Biochemist: An arginine juts from the target's helical surface, between an aspartate and a lysine. The protein is a CHASE3 domain-containing protein from Cytobacillus praedii, and the binder is an antibody Fv.

Target: MTGTPVCWTKMFKSFLSFKDFKEDLMIESDGIRGYLLSGDSIYLTDYDMARKRLHQRIEELMKTTVDNDAKQIVTELRNLHTNFEDISDSAIKFKITNNEAS

Starting binder: VH: EVQLLESGGGLVQPGGSLRLSCAASGFTISPHGMSWVRQAPGKGLELVSDIKSKNFGYATYYSDSVKDRFTISRDDSKNTLYLQMNSLRAEDTAVYYCTVKESGYFAYWGQGTLVTVSS VL: DIQLTQSPSSLSASVGDRVTITCRASQSVSVSSVHFLHWYQQKPGKAPKLLIYRADSLQSGVPSRFSGSGSGTDFTLTISSLQPEDFATYYCQHDLSYPYTFGGGTKVEIK

A model of the two together, with the target as the first chain:
């Protein structure tokens, strides 16, 4: 939706949030990968911090997005992150509970 | 708004069967693991069964108390979770809650449906 | 199986009091800052409601007077200033490995 200064400002802030979202997703992914490859729990610090920031960004976007097309995009981002969190959690749990087997 | 509505509970004799349904609205269940959690009258909470999302091949888990008697399933196109309960016993008497997981914690709960197994 | 032991099993407190509930796991449910321990509130006749996930993260819509802390085997739920609507039973739950189990609950009563 276009046509007002407030609408343009809101869309610009949403774009900047997507850039930060991608950066945090990369940090989260690198952290979990580092932990899985090395077994060193230091990698989980970055993973957990990025995961928390991503959760907050998604919650803010879900609350503030009213345009139907933009809301669909935010919903797809939420679904992607939910799936990634499930995979990450499963991998961490597998490594913890089966580490002696590997 | 997120809502989970369970149905299919009721009174049944030992050895009988019931099928529980859980209709979700306000969100899509497809990326989430889903679970049934029960609470016997005046008692605590017990995980009954769990079903993962499509990305995990819809893998299932059953507690030992219900294994081989209960079957969890989901239909993502209908946004619905199911529990088929066979060979019901008195100790299955409980309120059954439908839940949506975020990772391994139960983020959203329905209001529950009562299953009473009595002669 | 991992057992979760909550204490106390019940308590009575006045509005405005600080309330502390503990949950002890029979084995660690943590790796560094990642904690597989969660807290729920259940009011009489209602479904449980998620309060705190991964030990210390507040669920959306939950008042800030609720907080969680702990690591390893010992975890705490705190209500900083108890309100009348906080009359409920509180449960901890872990998801490190199947079966995911719940604590026995702590019933909080307002004096």

Structural biologist: That arginine is R51. Binder residues carry HC or LC for heavy or light chain, numbered sequentially along each; unprefixed residues are the target's. All structures and outcomes here are computed, not measured.

Biochemist: Taking the starting binder as the baseline, is HC N55S/LC R54W predicted weaker or stronger?

Structural biologist: Much weaker, with no reliable pose. In the baseline, HC N55 hydrogen-bonds to N83, and LC R54 forms salt bridges with D48 and D89 despite lying beside R51. Tryptophan cannot pair those charges, though either edit could contribute.

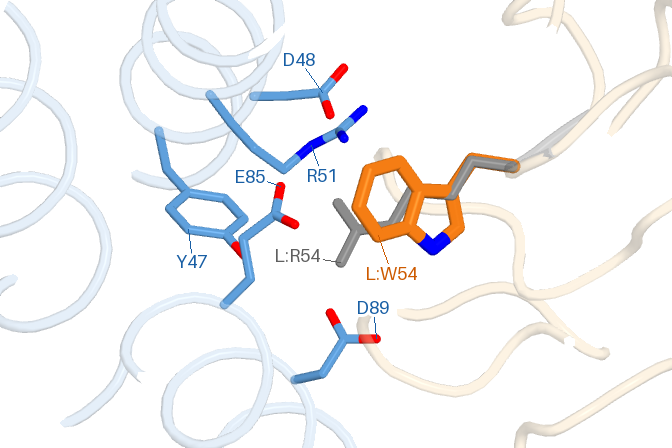
LC R54W laid onto the baseline pose, with the old side chain gray, the new orange, and target Y47, D48, R51, E85 and D89 blue. Only one of the repeated predictions is pictured each time, with dashes for its possible hydrogen bonds; only those that persist from model to model count as bonds in the text.

Biochemist: What affinity change is expected for LC S32H/L96E?

Structural biologist: A decrease. LC S32 only grazes S41 and T45, whereas histidine rests against Y35, S41 and L44. LC E96 stays marginal to K93 and I96, as leucine is, gaining no salt bridge. The LC R54 bridge to D48 disappears, perhaps offsetting the added packing.

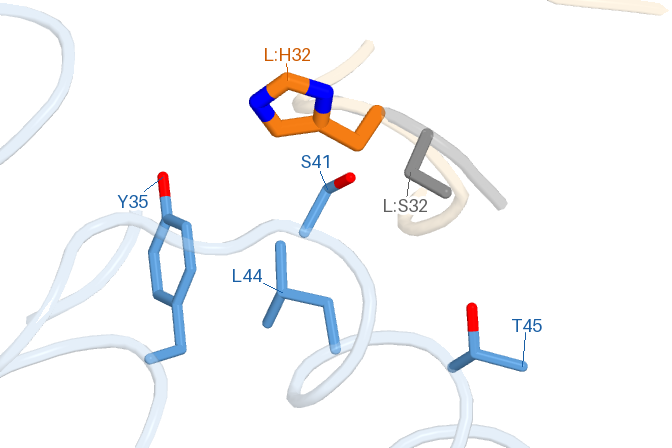
LC S32H with Y35, S41, L44 and T45.

Biochemist: Can I order LC Y53F/Y100H without worrying about binding?

Structural biologist: Predicted binding holds steady. Framework residue LC 53 goes from brushing R51 and H55 to packing against H55, while LC 100 loses its faint contact with K93. LC R54 gains a bridge to E85, without net benefit, so the baseline stays.

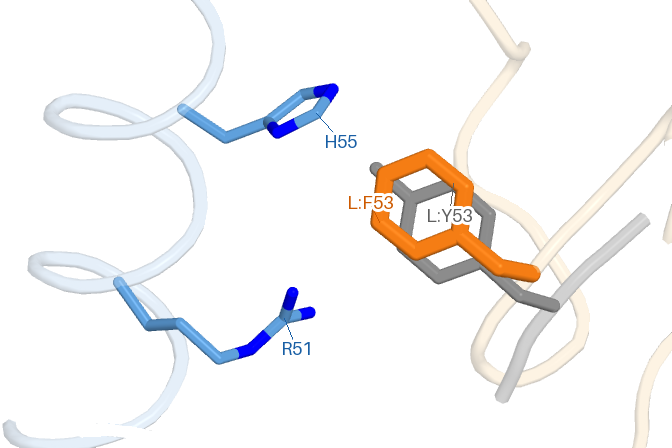
LC Y53F with R51 and H55.

Biochemist: How would you rate LC V34I/F36L?

Structural biologist: Harmful, the prediction says. Isoleucine keeps valine's contacts with L44 and Y47 and adds D48. But LC F36 lies against I92 and K93, and leucine hardly reaches K93. Losing that broad aromatic surface is a plausible cause.

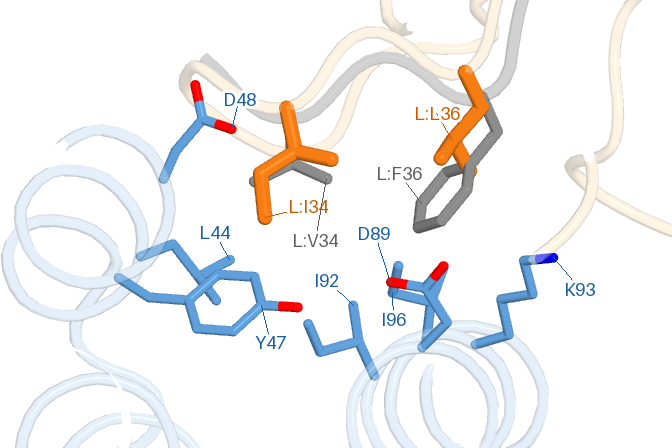
LC V34I/F36L with L44, Y47, D48, I92 and K93.

Biochemist: Pick the word for HC E102L/LC S57T: stronger or weaker?

Structural biologist: Stronger in the model, and it becomes the baseline. HC 102, previously just skimming H55, now packs against T82. LC 57 advances from slight contact with R51 and K52 to hydrogen-bonding R51 and leaning on H55. Leucine and threonine both add nonpolar surface, and either may help. Nearby, LC R54 gains a hydrogen bond to Y47, although HC contacts with N79 and N83 go.

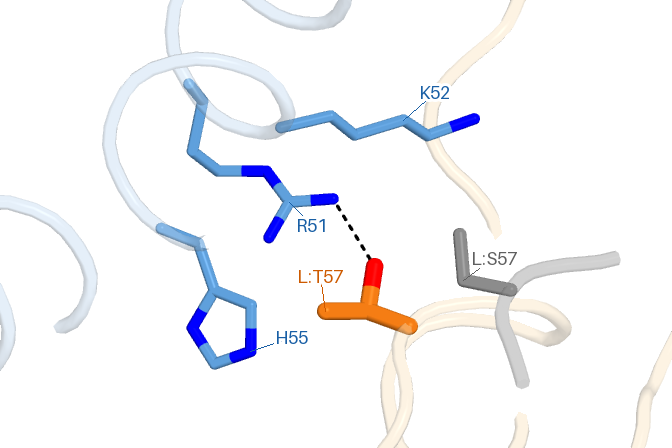
LC S57T with R51, K52 and H55.

Biochemist: Does LC L96Q lose affinity?

Structural biologist: Yes, a loss is predicted. Leucine lightly touches K93 and I96; glutamine only K93. Such faint contacts explain little, though both polar replacements tried here accompany a decline.

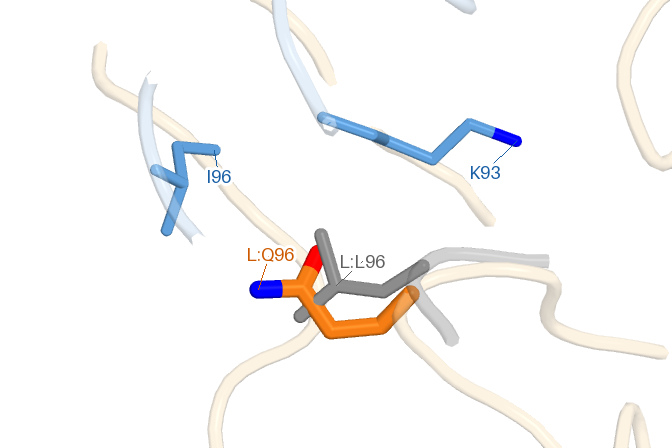
LC L96Q with K93 and I96.

Biochemist: Weaker or stronger with HC F56I/LC D95S?

Structural biologist: Far weaker by prediction, and the pose is uncertain. HC F56 scarcely meets S90 in this baseline, whereas LC D95 holds K93 through a salt bridge and a backbone hydrogen bond. I suspect the missing charge, but the edits come together.

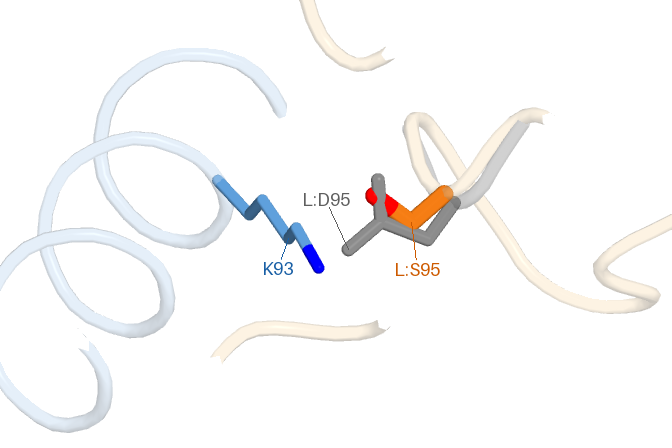
LC D95S laid onto the baseline pose, with K93.

Biochemist: What is the expected change for LC S32N/R54A?

Structural biologist: A large decrease, with no dependable pose. LC S32 simply rests on L44. LC R54 bridges D48 and D89, hydrogen-bonds to Y47 and packs against Y47 and R51. Alanine lacks both the reach and the charge, making it the likelier cause.

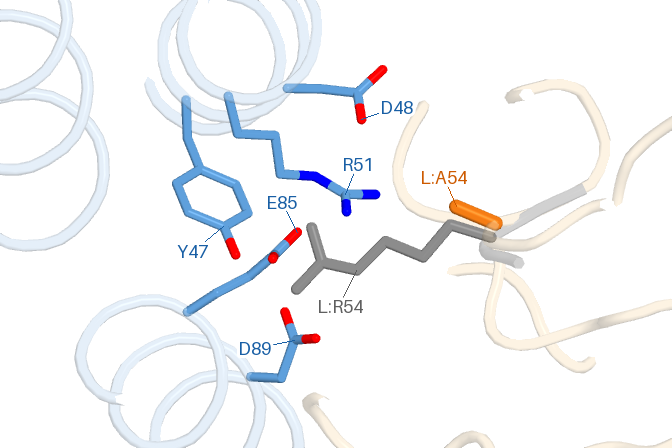
LC R54A with Y47, D48, R51, E85 and D89.

Biochemist: Is LC D56W/S60V safe to order?

Structural biologist: No, predicted binding drops sharply. LC 56 trades its K52 salt bridge for a glancing touch. LC 60 gives up hydrogen bonds to E59 and R78 and merely packs against E59. Both edits remove polar pairings, and HC L102 also leaves T82.

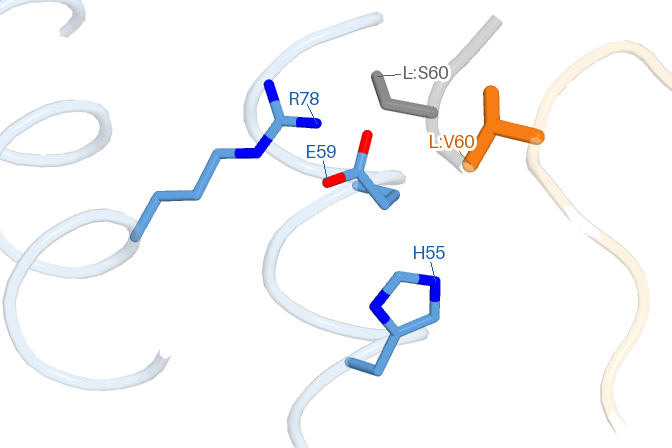
LC S60V with H55, E59 and R78.

Biochemist: How does LC D56Y rate?

Structural biologist: Most likely harmful to modelled binding. The K52 salt bridge goes, and tyrosine finds no lasting contact. This single edit suggests that the lysine favors an acidic partner over an aromatic one.

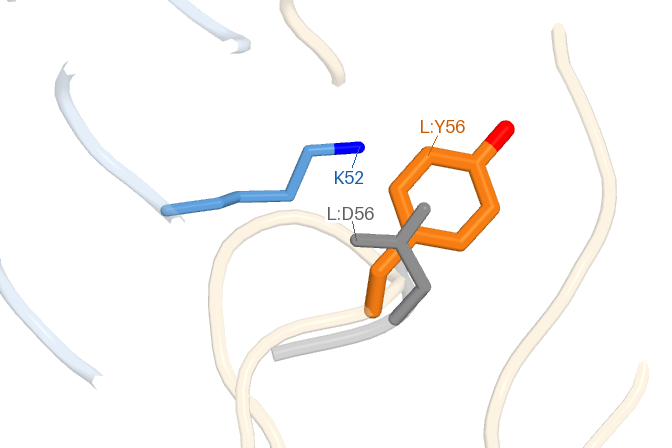
LC D56Y with K52.

Biochemist: Which word fits HC F56L/LC L58V, stronger or weaker?

Structural biologist: Neither; predicted binding is about equal, and the baseline stands. HC 56 loses only its marginal contact with S90. LC 58 still hydrogen-bonds to H55 through its backbone, which valine supplies as well as leucine.

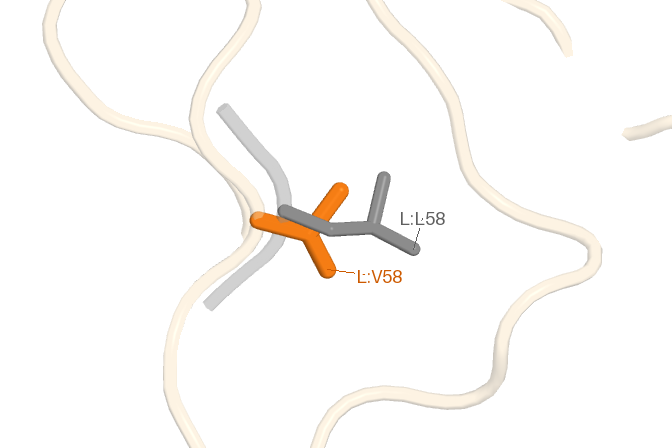
LC L58V, with no target residue near enough to draw.

Biochemist: Does LC D95E cost affinity?

Structural biologist: Yes, heavily, in the prediction. Glutamate keeps both interactions with K93 and remains near the like-charged D89, so its own contacts don't explain this. HC S103, however, loses its backbone hydrogen bond to D86 and its packing against D89. The extra methylene may disturb that neighboring loop.

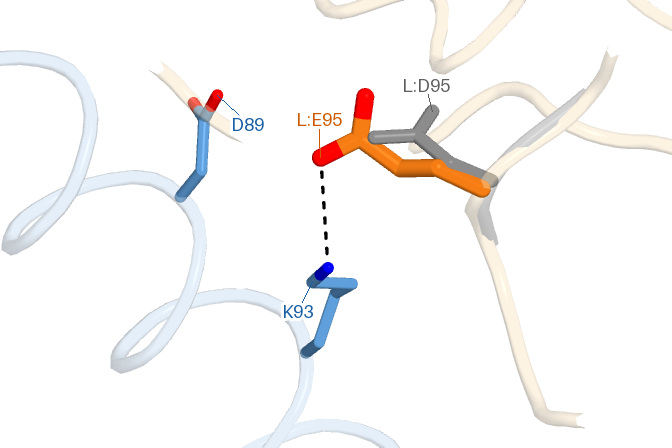
LC D95E with D89 and K93.

Biochemist: Is LC D56E/L58F weaker or stronger?

Structural biologist: Neither, as modelled, so it isn't kept. Glutamate preserves the K52 bridge and adds packing there, but approaches the negative D48; these may cancel. LC F58 retains the backbone bond to H55.

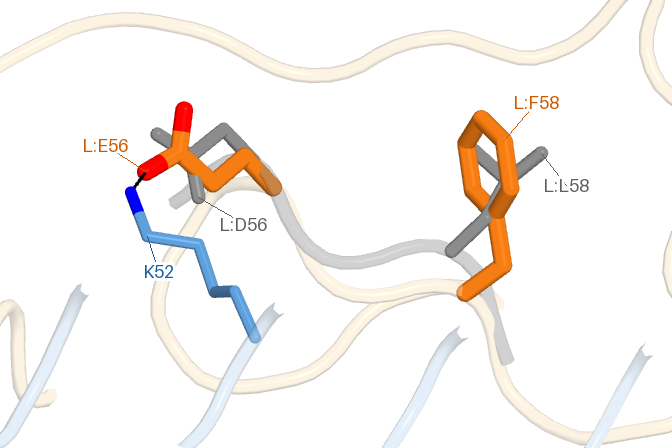
LC D56E/L58F with K52.

Biochemist: What change do you expect from LC R54Y?

Structural biologist: A large predicted decrease, and no trustworthy pose. This isolates the arginine that engages Y47, D48, R51 and D89. Tyrosine offers bulk and a hydroxyl but no positive charge, which the two aspartates presumably favor.

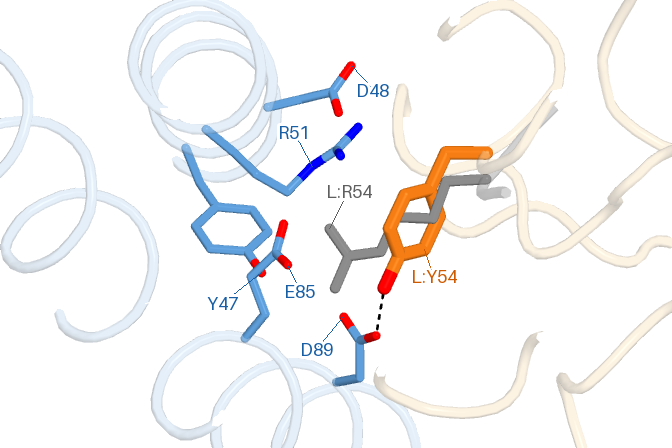
LC R54Y with Y47, D48, R51, E85 and D89.

Biochemist: Could I order HC K101A without risking binding?

Structural biologist: Yes, predicted binding improves, making this the baseline. Neither lysine nor alanine contacts the target consistently, so the effect looks indirect. HC L102 gains packing against D86, and LC S60 against R78. Removing a long, charged side chain may let CDR-H3 settle better.

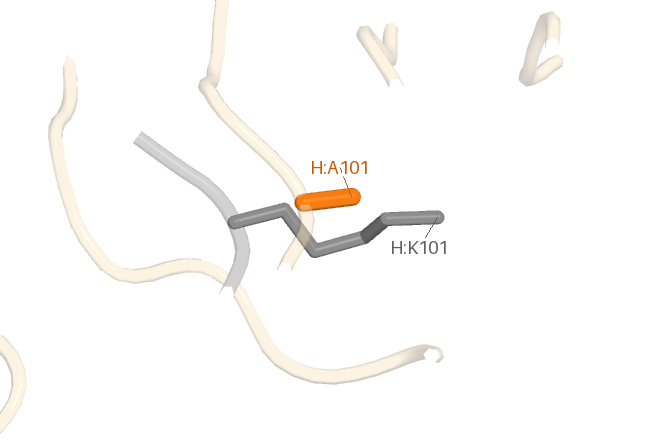
HC K101A, with no target residue near enough to draw.

Biochemist: Your rating for LC S33V/S60Y?

Structural biologist: Beneficial, by prediction, and it becomes the baseline. LC 33 goes from grazing L44, T45 and D48 to packing against D48. LC 60 exchanges serine's hydrogen bonds to E59 and R78 for one to H55, and its ring spreads across H55, I58, E59, M62 and R78. That broad coverage probably matters, though it isn't isolated. The gain comes despite LC R54 losing its D48 bridge.

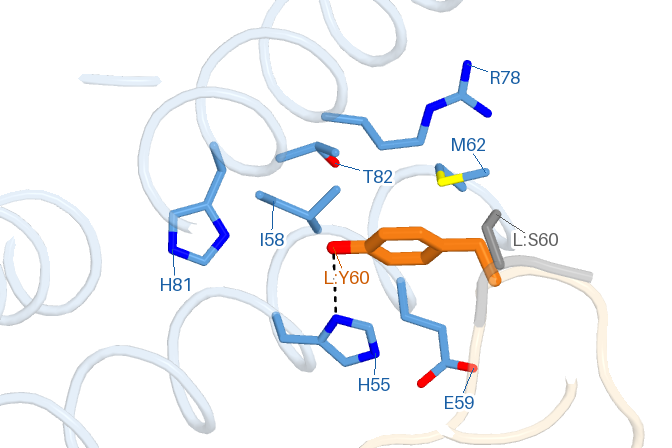
LC S60Y with H55, I58, E59, M62 and R78.

Biochemist: Stronger or weaker for LC S32Y?

Structural biologist: About equal in the model, so the baseline is unchanged. Tyrosine adds S41 to serine's contact with L44, but extra bulk here apparently earns little.

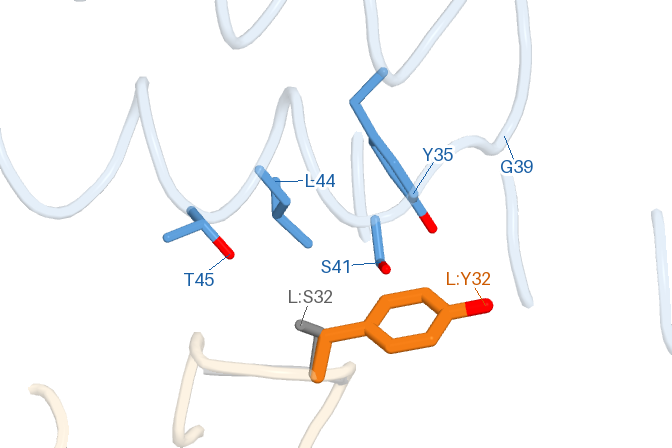
LC S32Y with Y35, S41, L44 and T45.

Biochemist: Which design comes out best overall?

Structural biologist: The one carrying HC K101A/E102L and LC S33V/S57T/S60Y. It is predicted to bind far better than the start, with a confidently modelled interface.

Final binder: VH: EVQLLESGGGLVQPGGSLRLSCAASGFTISPHGMSWVRQAPGKGLELVSDIKSKNFGYATYYSDSVKDRFTISRDDSKNTLYLQMNSLRAEDTAVYYCTVALSGYFAYWGQGTLVTVSS VL: DIQLTQSPSSLSASVGDRVTITCRASQSVSVSVVHFLHWYQQKPGKAPKLLIYRADTLQYGVPSRFSGSGSGTDFTLTISSLQPEDFATYYCQHDLSYPYTFGGGTKVEIK

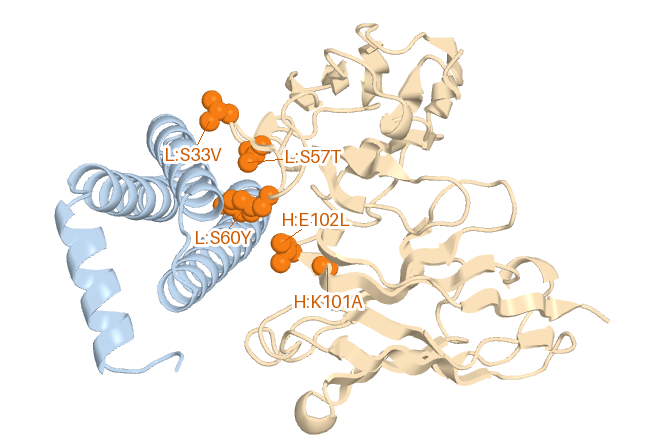
The final complex, with the target pale blue, the binder pale orange, and side chains differing from the start as orange spheres.

Biochemist: So what does this target want from a binder?

Structural biologist: The predictions favor an interface carried mostly by LC and anchored by matched charges: arginine at LC 54 for D89 and Y47, aspartate specifically at LC 95 for K93, and either acid at LC 56 for K52.

Around those anchors, they favor tyrosine at LC 60 over the H55 to R78 patch, threonine at LC 57 by R51, valine at LC 33, phenylalanine at LC 36 against I92, and leucine at HC 102 against T82 and D86, though these preferences all come from paired edits. Alanine suits HC 101 better than lysine, and HC S103 is best left able to bond to D86.

LC 58 tolerates different hydrophobic side chains, apparently because its backbone makes the contact. The predictions argue against replacing the charged anchors with aromatics, lengthening LC D95, or putting glutamine or glutamate at LC 96.